# Fitting an antibody Fv to a bacterial hydroxymethyltransferase

The target is a bacterial protein annotated as 3-methyl-2-oxobutanoate hydroxymethyltransferase, possibly just one domain of it. The site spans a helix, the acidic loop that follows it and several neighbouring strands.

Target sequence: MKNILLTFAILFSAFVSAQANEVDVKNTINLFFDAFHKQDSVQLKAVATNTVILQTIGADKDGNTVVKTESYSDFIKNIVSIPEEVNFKEKLTSYTIKIDGDMANAWTEYEFWLNGKFSHCGVNSFQLFKDNGEWKIIYLIDTRRKKGCN

Starting Fv: VH: EVQLVESGPALVKPTQTLTLTCSFSGFSLTFKILLLSWIRQPPGKALEWLALIILLEFSGYITYSSSLKTRLTISKDTSKSQVVLTMTNMDPVDTATYYCARKGRNHPEFPEQRPLWGRGTLVTVSS VL: QPVLTQPPSASGTPGQRVTISCSGSSSNNGELLFSWYQQVPGTAPKLLIYGDERDHSGVPDRFSGSKSATSASLAISGLQSEDEADYYCAAWVSSDKLVMVFGGGTKLTVL

Predicted complex (target, then binder):
């Protein structure tokens, strides 16, 4: 009886801790998109490392599929430059999060909307690390498509 | 310094189609996000907004003046960092200086993203 | 599309404060996002005010703006002879369609 109750208490504590870690990763991703939508350059810098890599799968001028890399500072510059009368929204439709110690991955399906009109959908693939108790983005790559969206 | 330059014909005949190009100069090689309007001003008259194009890397949005939308098309040339305005069925009342203008933000961290106007190009519609 | 109404002219003497009004109707309850432009004859328009904020890239602090949902005002304090120009209000409609309109312009004379 005592050993069974202790075993359940240990398993319950581990389950609660796993849920808290997953919630914390999800919170960092949500802070990133909140800053993105608010065009908040300070918070965009705060949710990522200074060495963060940002990439997109797309086409080059000849139509070949390539990986395009954008500096995070150029990304921030482009976002904060959008005039306030322009409404843009990235809606995350799902999260799949995996955690191994101080490393996390997040697979987020999304829709992008511009001035109330659907534009495209895709997936964000995030890599994060836990820096002094806080999850920070170290890598983001996305896909985008206009067909095959729900 | 970043500049916008309008180019196109100085003279068109009635019923012809006008094509104007807005080109950027003094830019970095990266052209990622653009909000650009076309505006005209007949000699001695008020400014008139014609069209807006919003270009995000994989997304876009275009609006037109309601009174002129059947005659206007705005597009981009992806290879040349250019925006093109086409206006059909020109009439002498369309004689005006045509401007392109970048809508931007005067942000302290990124002063190069400020709003800009081109110098304009006069288009005369006459036989 | 909303219509923006400005007085066709305004005047003042050097050192005075002059205000130029701009009024419009909201279309189906969208807020109007106002801006003000100065046009010296023979030149392209220059942005002065966006919303109620002065464009800091060379616009003197004697230019200021105020706004409501359907109206805006441009104020010029300490009027100077070089302020003689045409002034246009403009508005973006903050609805699902991004359209812009200009007012008819106000010719400001410095006496």
């Amino acid at each position: 009886m005592k050993n069974i109750l202790l075993t359940f208490a240990i398993l319950f504590s581990a389950f609660v801790s796993a849920q808290a870690n997953e919630v914390d990763v999800k919170n960092t991703i949500n802070l990133f998109f909140d800053a993105f939508h608010k065009q908040d350059s300070v918070q965009l810098k705060a949710v990522a490392t200074n060495t963060v890599i940002l990439q997109t799968i797309g086409a080059d001028k000849d139509g070949n599929t390539v990986v395009k890399t954008e500096s995070y500072s150029d990304f921030i510059k482009n976002i904060v430059s959008i005039p306030e009368e322009v409404n843009f929204k990235e809606k995350l439709t799902s999260y799949t999060i995996k955690i191994d110690g101080d490393m996390a991955n997040a697979w987020t399906e999304y829709e992008f909307w511009l001035n109330g009109k659907f534009s495209h959908c895709g997936v964000n693939s995030f890599q994060l690390f836990k820096d002094n108790g806080e999850w920070k983005i170290i890598y983001l790559i996305d896909t985008r498509r206009k067909k095959g969206c729900n | 310094e970043v500049q916008l330059v309008e180019s196109g014909p100085a003279l068109v005949k009635p019923t012809q189609t006008l094509t104007l190009t807005c080109s950027f100069s003094g830019f970095s090689l990266t052209f990622k996000i653009l909000l650009l309007s076309w505006i005209r001003q007949p000699p001695g008259k008020a400014l008139e907004w014609l069209a807006l194009i919003i270009l995000l890397e994989f997304s876009g949005y275009i609006t037109y003046s309601s009174s002129l939308k059947t005659r206007l098309t705005i597009s981009k040339d992806t290879s040349k960092s250019q925006v093109v305005l086409t206006m059909t069925n020109m009439d002498p009342v369309d004689t005006a200086t045509y401007y392109c203008a970048r809508k931007g933000r005067n942000h302290p961290e990124f002063p190069e993203q400020r709003p800009l106007w081109g110098r304009g190009t006069l288009v005369t519609v006459s036989s | 599309q909303p219509v923006l109404t400005q007085p066709p002219s305004a005047s003042g003497t050097p050192g005075q404060r002059v205000t130029i009004s701009c009024s419009g109707s909201s279309s189906n309850n969208g807020e109007l996002l106002f801006s003000w432009y100065q046009q010296v004859p023979g030149t392209a328009p220059k942005l002065l005010i966006y919303g109620d904020e002065r464009d800091h890239s060379g616009v003197p602090d004697r230019f200021s703006g105020s706004k409501s949902a359907t109206s805006a005002s441009l104020a010029i304090s300490g009027l100077q002879s070089e302020d003689e120009a045409d002034y246009y209000c403009a508005a973006w409609v903050s609805s699902d369609k991004l359209v812009m309109v200009f007012g008819g312009g106000t010719k400001l004379t410095v006496l």

All structures and binding effects here are computed predictions, not laboratory measurements. Numbering is sequential along each chain rather than following an antibody scheme. Binder residues are marked heavy or light, and the rest belong to the target. Each design is compared with the reference, the best design so far.

## Heavy CDR2 and the light chain

Design 1 combines heavy Leu56→Gly, heavy Glu109→Asp and light Leu98→Phe. Heavy Leu56 rests on Phe112 and Leu114, heavy Glu109 bonds to Ser41 and Lys45, and light Leu98 touches Glu85.

The predicted effect is negative. Light Phe98 reaches Val86 and Asn115, but both heavy positions lose steady contact and the pose shifts. The shorter side chains probably cannot reach their partners, though no single swap can be blamed.

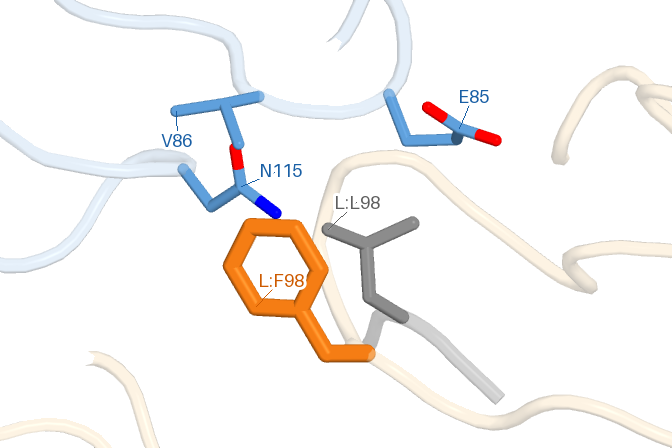
Light Leu98→Phe near Glu85, Val86 and Asn115, with the old side chain gray, the new one orange and target residues blue. Only one of the repeated predictions is pictured each time, with dashes for its possible hydrogen bonds; only those that persist from model to model count as bonds in the text.

Design 2 makes heavy Leu56→Met, light Tyr50→Lys and light Leu98→Tyr. The leucines start as above, while light Tyr50 lies against Glu84 and hydrogen-bonds to Glu85.

The predicted effect is neutral, so the starting Fv remains the reference. Light Lys50 forms a salt bridge with Glu85 and light Tyr98 hydrogen-bonds to Asn115, but heavy Met56 keeps only Leu114. Gains and losses may cancel.

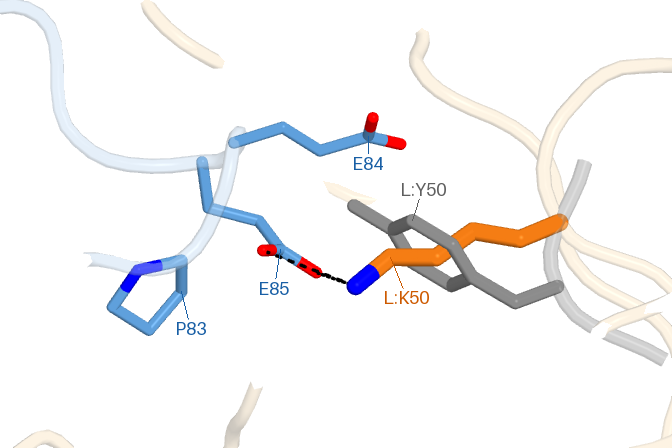
Light Tyr50→Lys beside target Pro83, Glu84 and Glu85.

Design 3 pairs heavy Glu57→Arg with heavy Phe58→Asp. Heavy Glu57 bridges to Arg144 but sits near the like-charged Glu70. Heavy Phe58 covers His120 and Arg144 through Lys146.

The predicted effect is strongly positive, and both swaps enter the reference. Heavy Arg57 lies against Phe36 and Phe112, pairs with Asp142 and makes a backbone hydrogen bond with Arg144, despite their like charges. Heavy Asp58 takes over the Arg144 salt bridge, and heavy Leu56 gains Ile82 and Phe88. Moving the acid along one position plausibly relieves repulsion while the arginine adds packing, but the swaps are not tested separately.

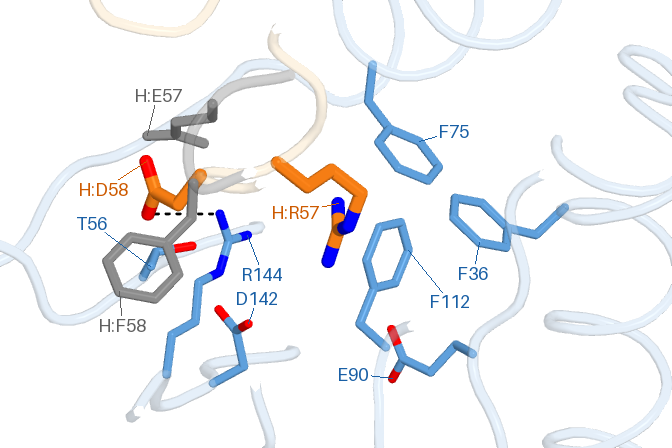
Heavy Glu57→Arg and Phe58→Asp among target Phe36, Phe112, Asp142 and Arg144.

## Around the acidic loop

Design 4 tries light Leu33→Tyr alone, where the leucine touches Glu84 and Glu85.

Here the predicted effect is positive, and the tyrosine is carried forward. It touches the same glutamates, while heavy Lys103 and light Tyr50 gain contact with Glu85, and light Leu98 with Val86. A more polar side chain may suit this charged surface and help its neighbours settle.

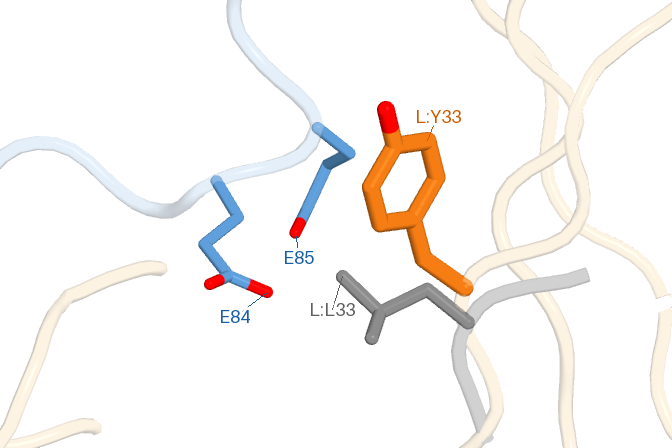
Light Leu33→Tyr against target Glu84 and Glu85.

Design 5 brings together heavy His107→Ser, light Trp92→Tyr and light Leu98→Tyr. The histidine touches Val80, the tryptophan Glu85, and the leucine Glu85, Val86 and Asn115.

A strongly negative predicted effect rules this set out. Light Tyr98 adds hydrogen bonds to Glu85, Asn87 and Asn115, and light Tyr92 retains Glu85. However, heavy Ser107 only grazes Val80, and heavy Lys103 loses its packing against Pro83 and Glu85. Lost packing may outweigh the new bonds.

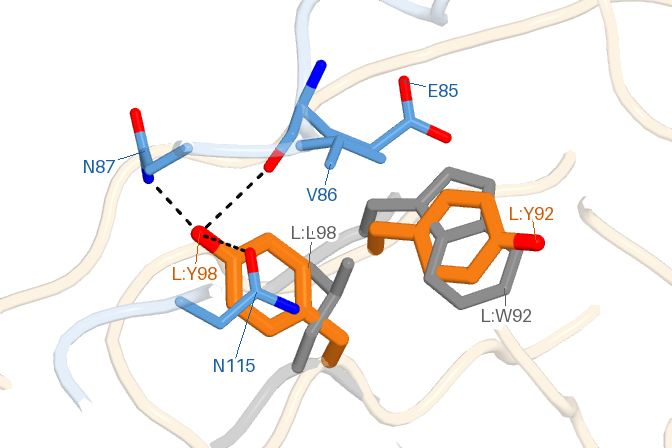
Light Leu98→Tyr and Trp92→Tyr with target Glu85, Val86, Asn87 and Asn115.

## The helix end and the hydrophobic patch

Design 6 makes heavy Ile33→Phe, heavy Gly60→Glu and heavy Gly104→Val. The isoleucine touches Asn78 and Ile82, heavy Gly60 has no steady partner, and heavy Gly104 just brushes Ser81 and Pro83.

The predicted effect is positive, and all three join the reference. Heavy Phe33 extends its contacts to Ser81 and Pro83 and makes a backbone hydrogen bond with Asn78. Heavy Val104 meets Ser81, while heavy Glu60 stays unengaged. Fuller coverage of the helix end likely helps, even though heavy Lys103 loses its Glu85 salt bridge.

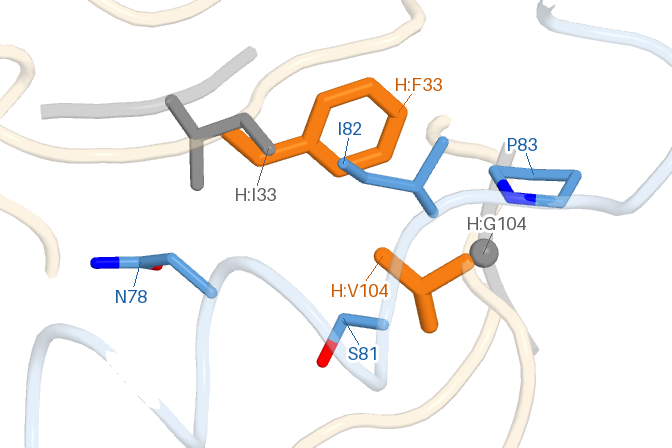
Heavy Ile33→Phe and Gly104→Val around target Asn78, Ser81, Ile82 and Pro83.

Design 7 tries heavy Leu56→Gln. The leucine now sits among Ile82, Phe88, Phe112 and Leu114.

This swap has a strongly negative predicted effect and is dropped. The glutamine gives up that whole cluster and hydrogen-bonds to Arg144. A polar amide is probably a poor match for such a greasy patch.

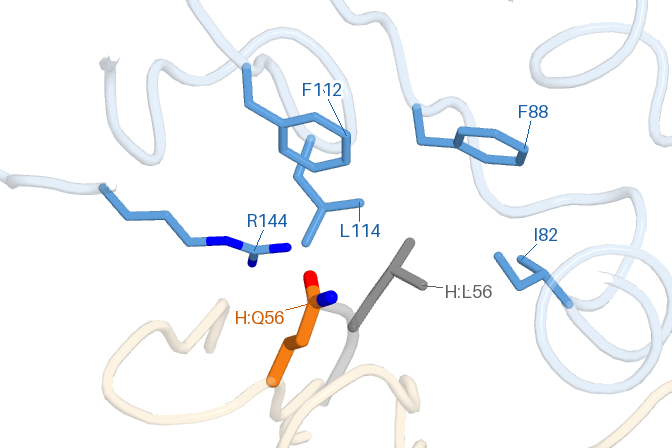
Heavy Leu56→Gln with target Ile82, Phe88, Phe112, Leu114 and Arg144.

## The helix flank and the strand edge

Design 8 shortens the salt-bridge partner of Lys77 with heavy Glu112→Asp.

Predicted binding is essentially unchanged, and the reference stands. The aspartate still reaches Lys77, so either length seems adequate.

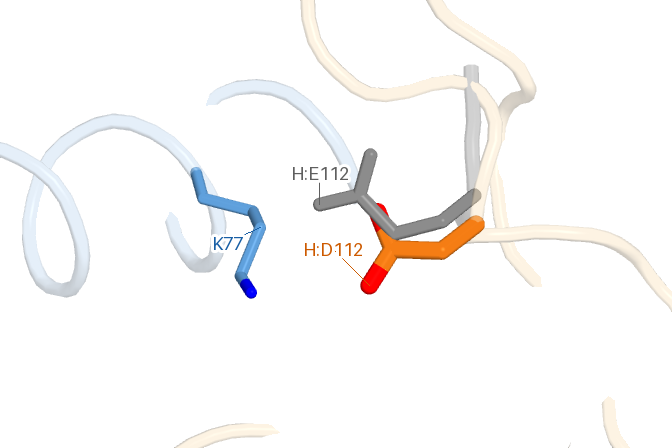
Heavy Glu112→Asp next to target Lys77.

Design 9 combines heavy Asp58→Leu, heavy Ser59→Arg and heavy Phe110→Tyr. The aspartate pairs with Arg144, and the serine touches Phe112 and Leu114 while hydrogen-bonding to Ser119. The phenylalanine lies across Ile76, Lys77 and Val80.

Together their predicted effect is negative, and none is kept. Heavy Tyr110 holds the same contacts, but heavy Leu58 cannot form the salt bridge and heavy Arg59 turns to His120 and Lys146. That makes the two CDR2 swaps the likelier causes.

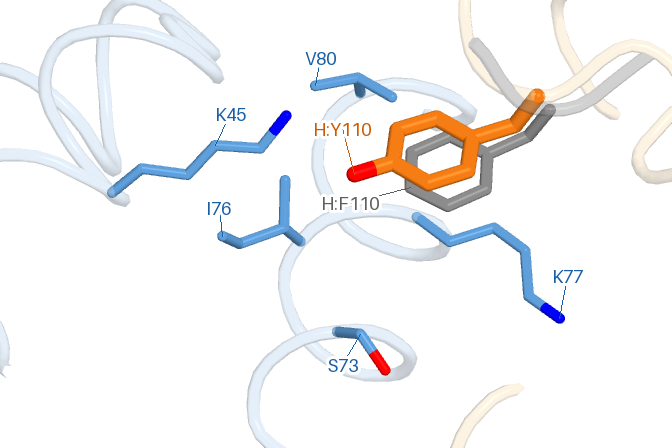
Heavy Phe110→Tyr near target Ile76, Lys77 and Val80.

Design 10 makes heavy Ser59→Glu, heavy Phe110→Leu and light Ser94→His. The heavy residues start as just described, and light Ser94 hardly reaches Glu85 and Asn87.

The predicted effect is negative, leaving the reference in place. Heavy Glu59 pairs with Lys146, and light His94 hydrogen-bonds to Glu85, Asn87 and Asn115. Yet heavy Glu59 leaves Phe112 and Leu114, and heavy Leu110 misses Ile76. Polar gains apparently fail to repay the lost hydrophobic contact.

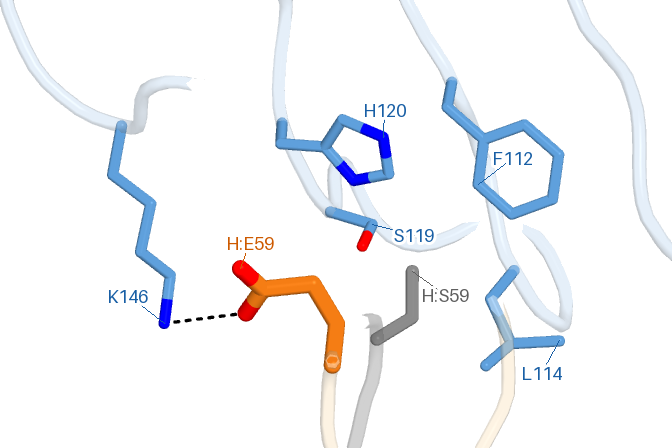
Heavy Ser59→Glu with target Phe112, Leu114, Ser119, His120 and Lys146.

Design 11 pairs heavy Lys32→Ser with heavy Glu112→Trp. Both old residues lie near Lys77, the first as a like charge and the second in a salt bridge.

The predicted effect is neutral, and neither is adopted. Heavy Ser32 skims Asn78, and heavy Trp112 finds no steady partner. Removing a repulsion may offset losing an attraction, or both may matter little.

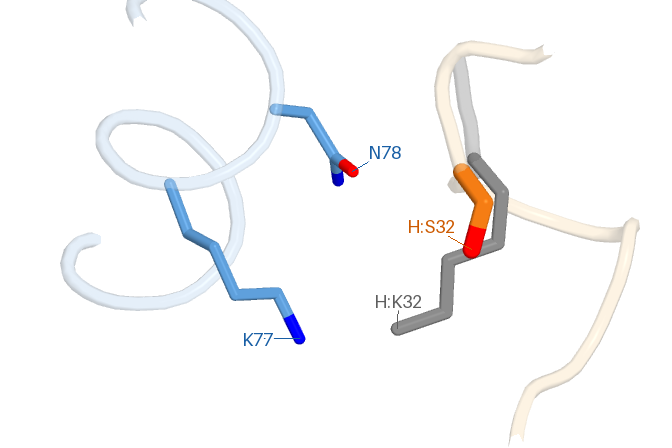
Heavy Lys32→Ser beside target Lys77 and Asn78.

## Polar contacts across the site

Design 12 makes heavy Arg105→Lys and light Tyr33→Ser. The arginine shares a backbone hydrogen bond with Ser81 and touches Pro83 and Glu84. The tyrosine lies on Glu84 and Glu85.

The prediction hardly moves, so the reference stays. Heavy Lys105 preserves the backbone bond, and light Ser33 hydrogen-bonds to Glu85. This suggests that a small polar residue can stand in for the ring.

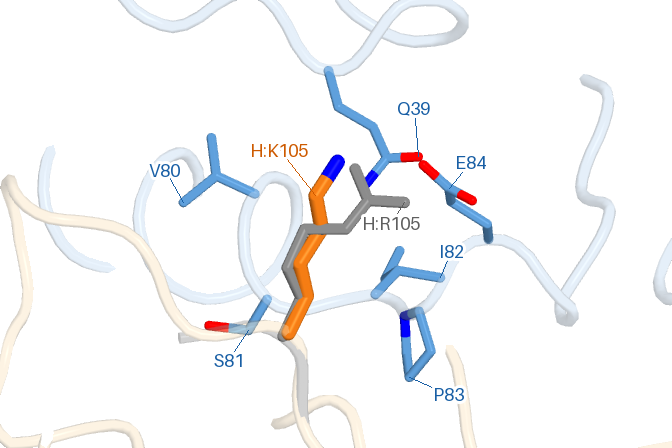
Heavy Arg105→Lys near target Ser81, Pro83 and Glu84.

Design 13 tries heavy Ser59→Ala, at the residue that hydrogen-bonds to Ser119 and touches Phe112 and Leu114.

With a neutral predicted effect, the serine stays. Alanine loses the bond but keeps both hydrophobic contacts, unlike arginine or glutamate. Small size probably matters more here than the hydroxyl.

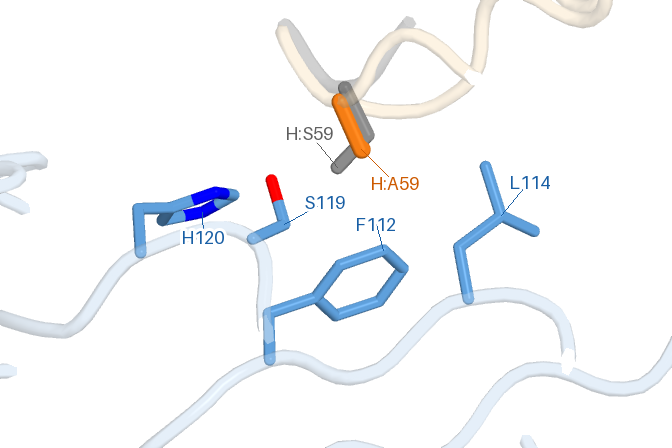
Heavy Ser59→Ala among target Phe112, Leu114, Ser119 and His120.

Design 14 combines heavy Phe31→His and light Ser94→Asp. The phenylalanine touches Thr56 and Lys68 through Glu70, with a backbone hydrogen bond to Asn78. The serine lies at the fringe of Glu85 and Asn87.

The predicted effect is neutral, and the reference is retained. Heavy His31 keeps only Lys68 and the backbone bond, while light Asp94 hydrogen-bonds to Asn87. Either the lost packing is dispensable or the new bond may compensate.

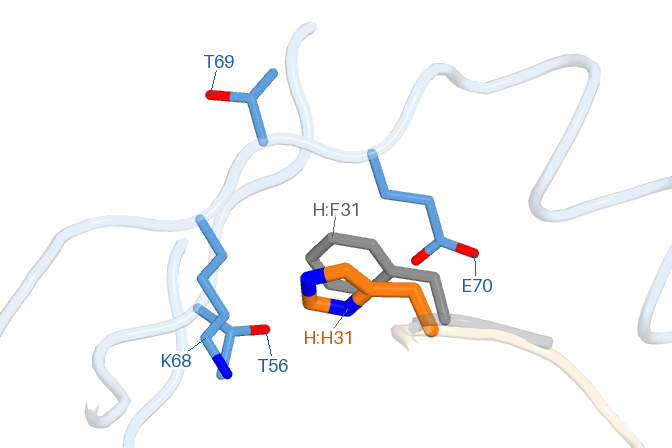
Heavy Phe31→His against target Thr56, Lys68, Thr69 and Glu70.

## The whole interface

The best overall is design 6, with a strongly positive predicted effect relative to the start. It carries heavy Ile33→Phe, Glu57→Arg, Phe58→Asp, Gly60→Glu and Gly104→Val, plus light Leu33→Tyr.

Final Fv: VH: EVQLVESGPALVKPTQTLTLTCSFSGFSLTFKFLLLSWIRQPPGKALEWLALIILLRDSEYITYSSSLKTRLTISKDTSKSQVVLTMTNMDPVDTATYYCARKVRNHPEFPEQRPLWGRGTLVTVSS VL: QPVLTQPPSASGTPGQRVTISCSGSSSNNGELYFSWYQQVPGTAPKLLIYGDERDHSGVPDRFSGSKSATSASLAISGLQSEDEADYYCAAWVSSDKLVMVFGGGTKLTVL

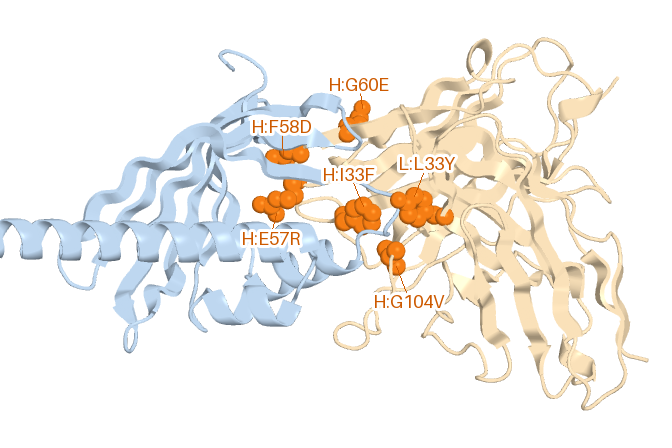
The final complex, with the target pale blue, the binder pale orange and side chains that differ from the start as orange spheres.

The predictions favor leucine at heavy 56 against the Ile82, Phe88, Phe112 and Leu114 patch, with a small residue at heavy 59. Between them, they favor arginine at heavy 57, which in the final model touches Phe36 and Phe75 and pairs with Glu70, together with an acid at heavy 58 for Arg144.

Along the helix, they favor heavy Phe33 and Val104 and retaining heavy His107 and Phe110, though all that evidence comes from combined swaps. At the acidic loop, light 33 prefers tyrosine to leucine, and serine may also serve. Heavy 31, 32, 105 and 112 look more tolerant.

The changes to avoid are glutamine and probably glycine at heavy 56, probably long charged side chains at heavy 59, and more generally trading hydrophobic packing for extra polar bonds.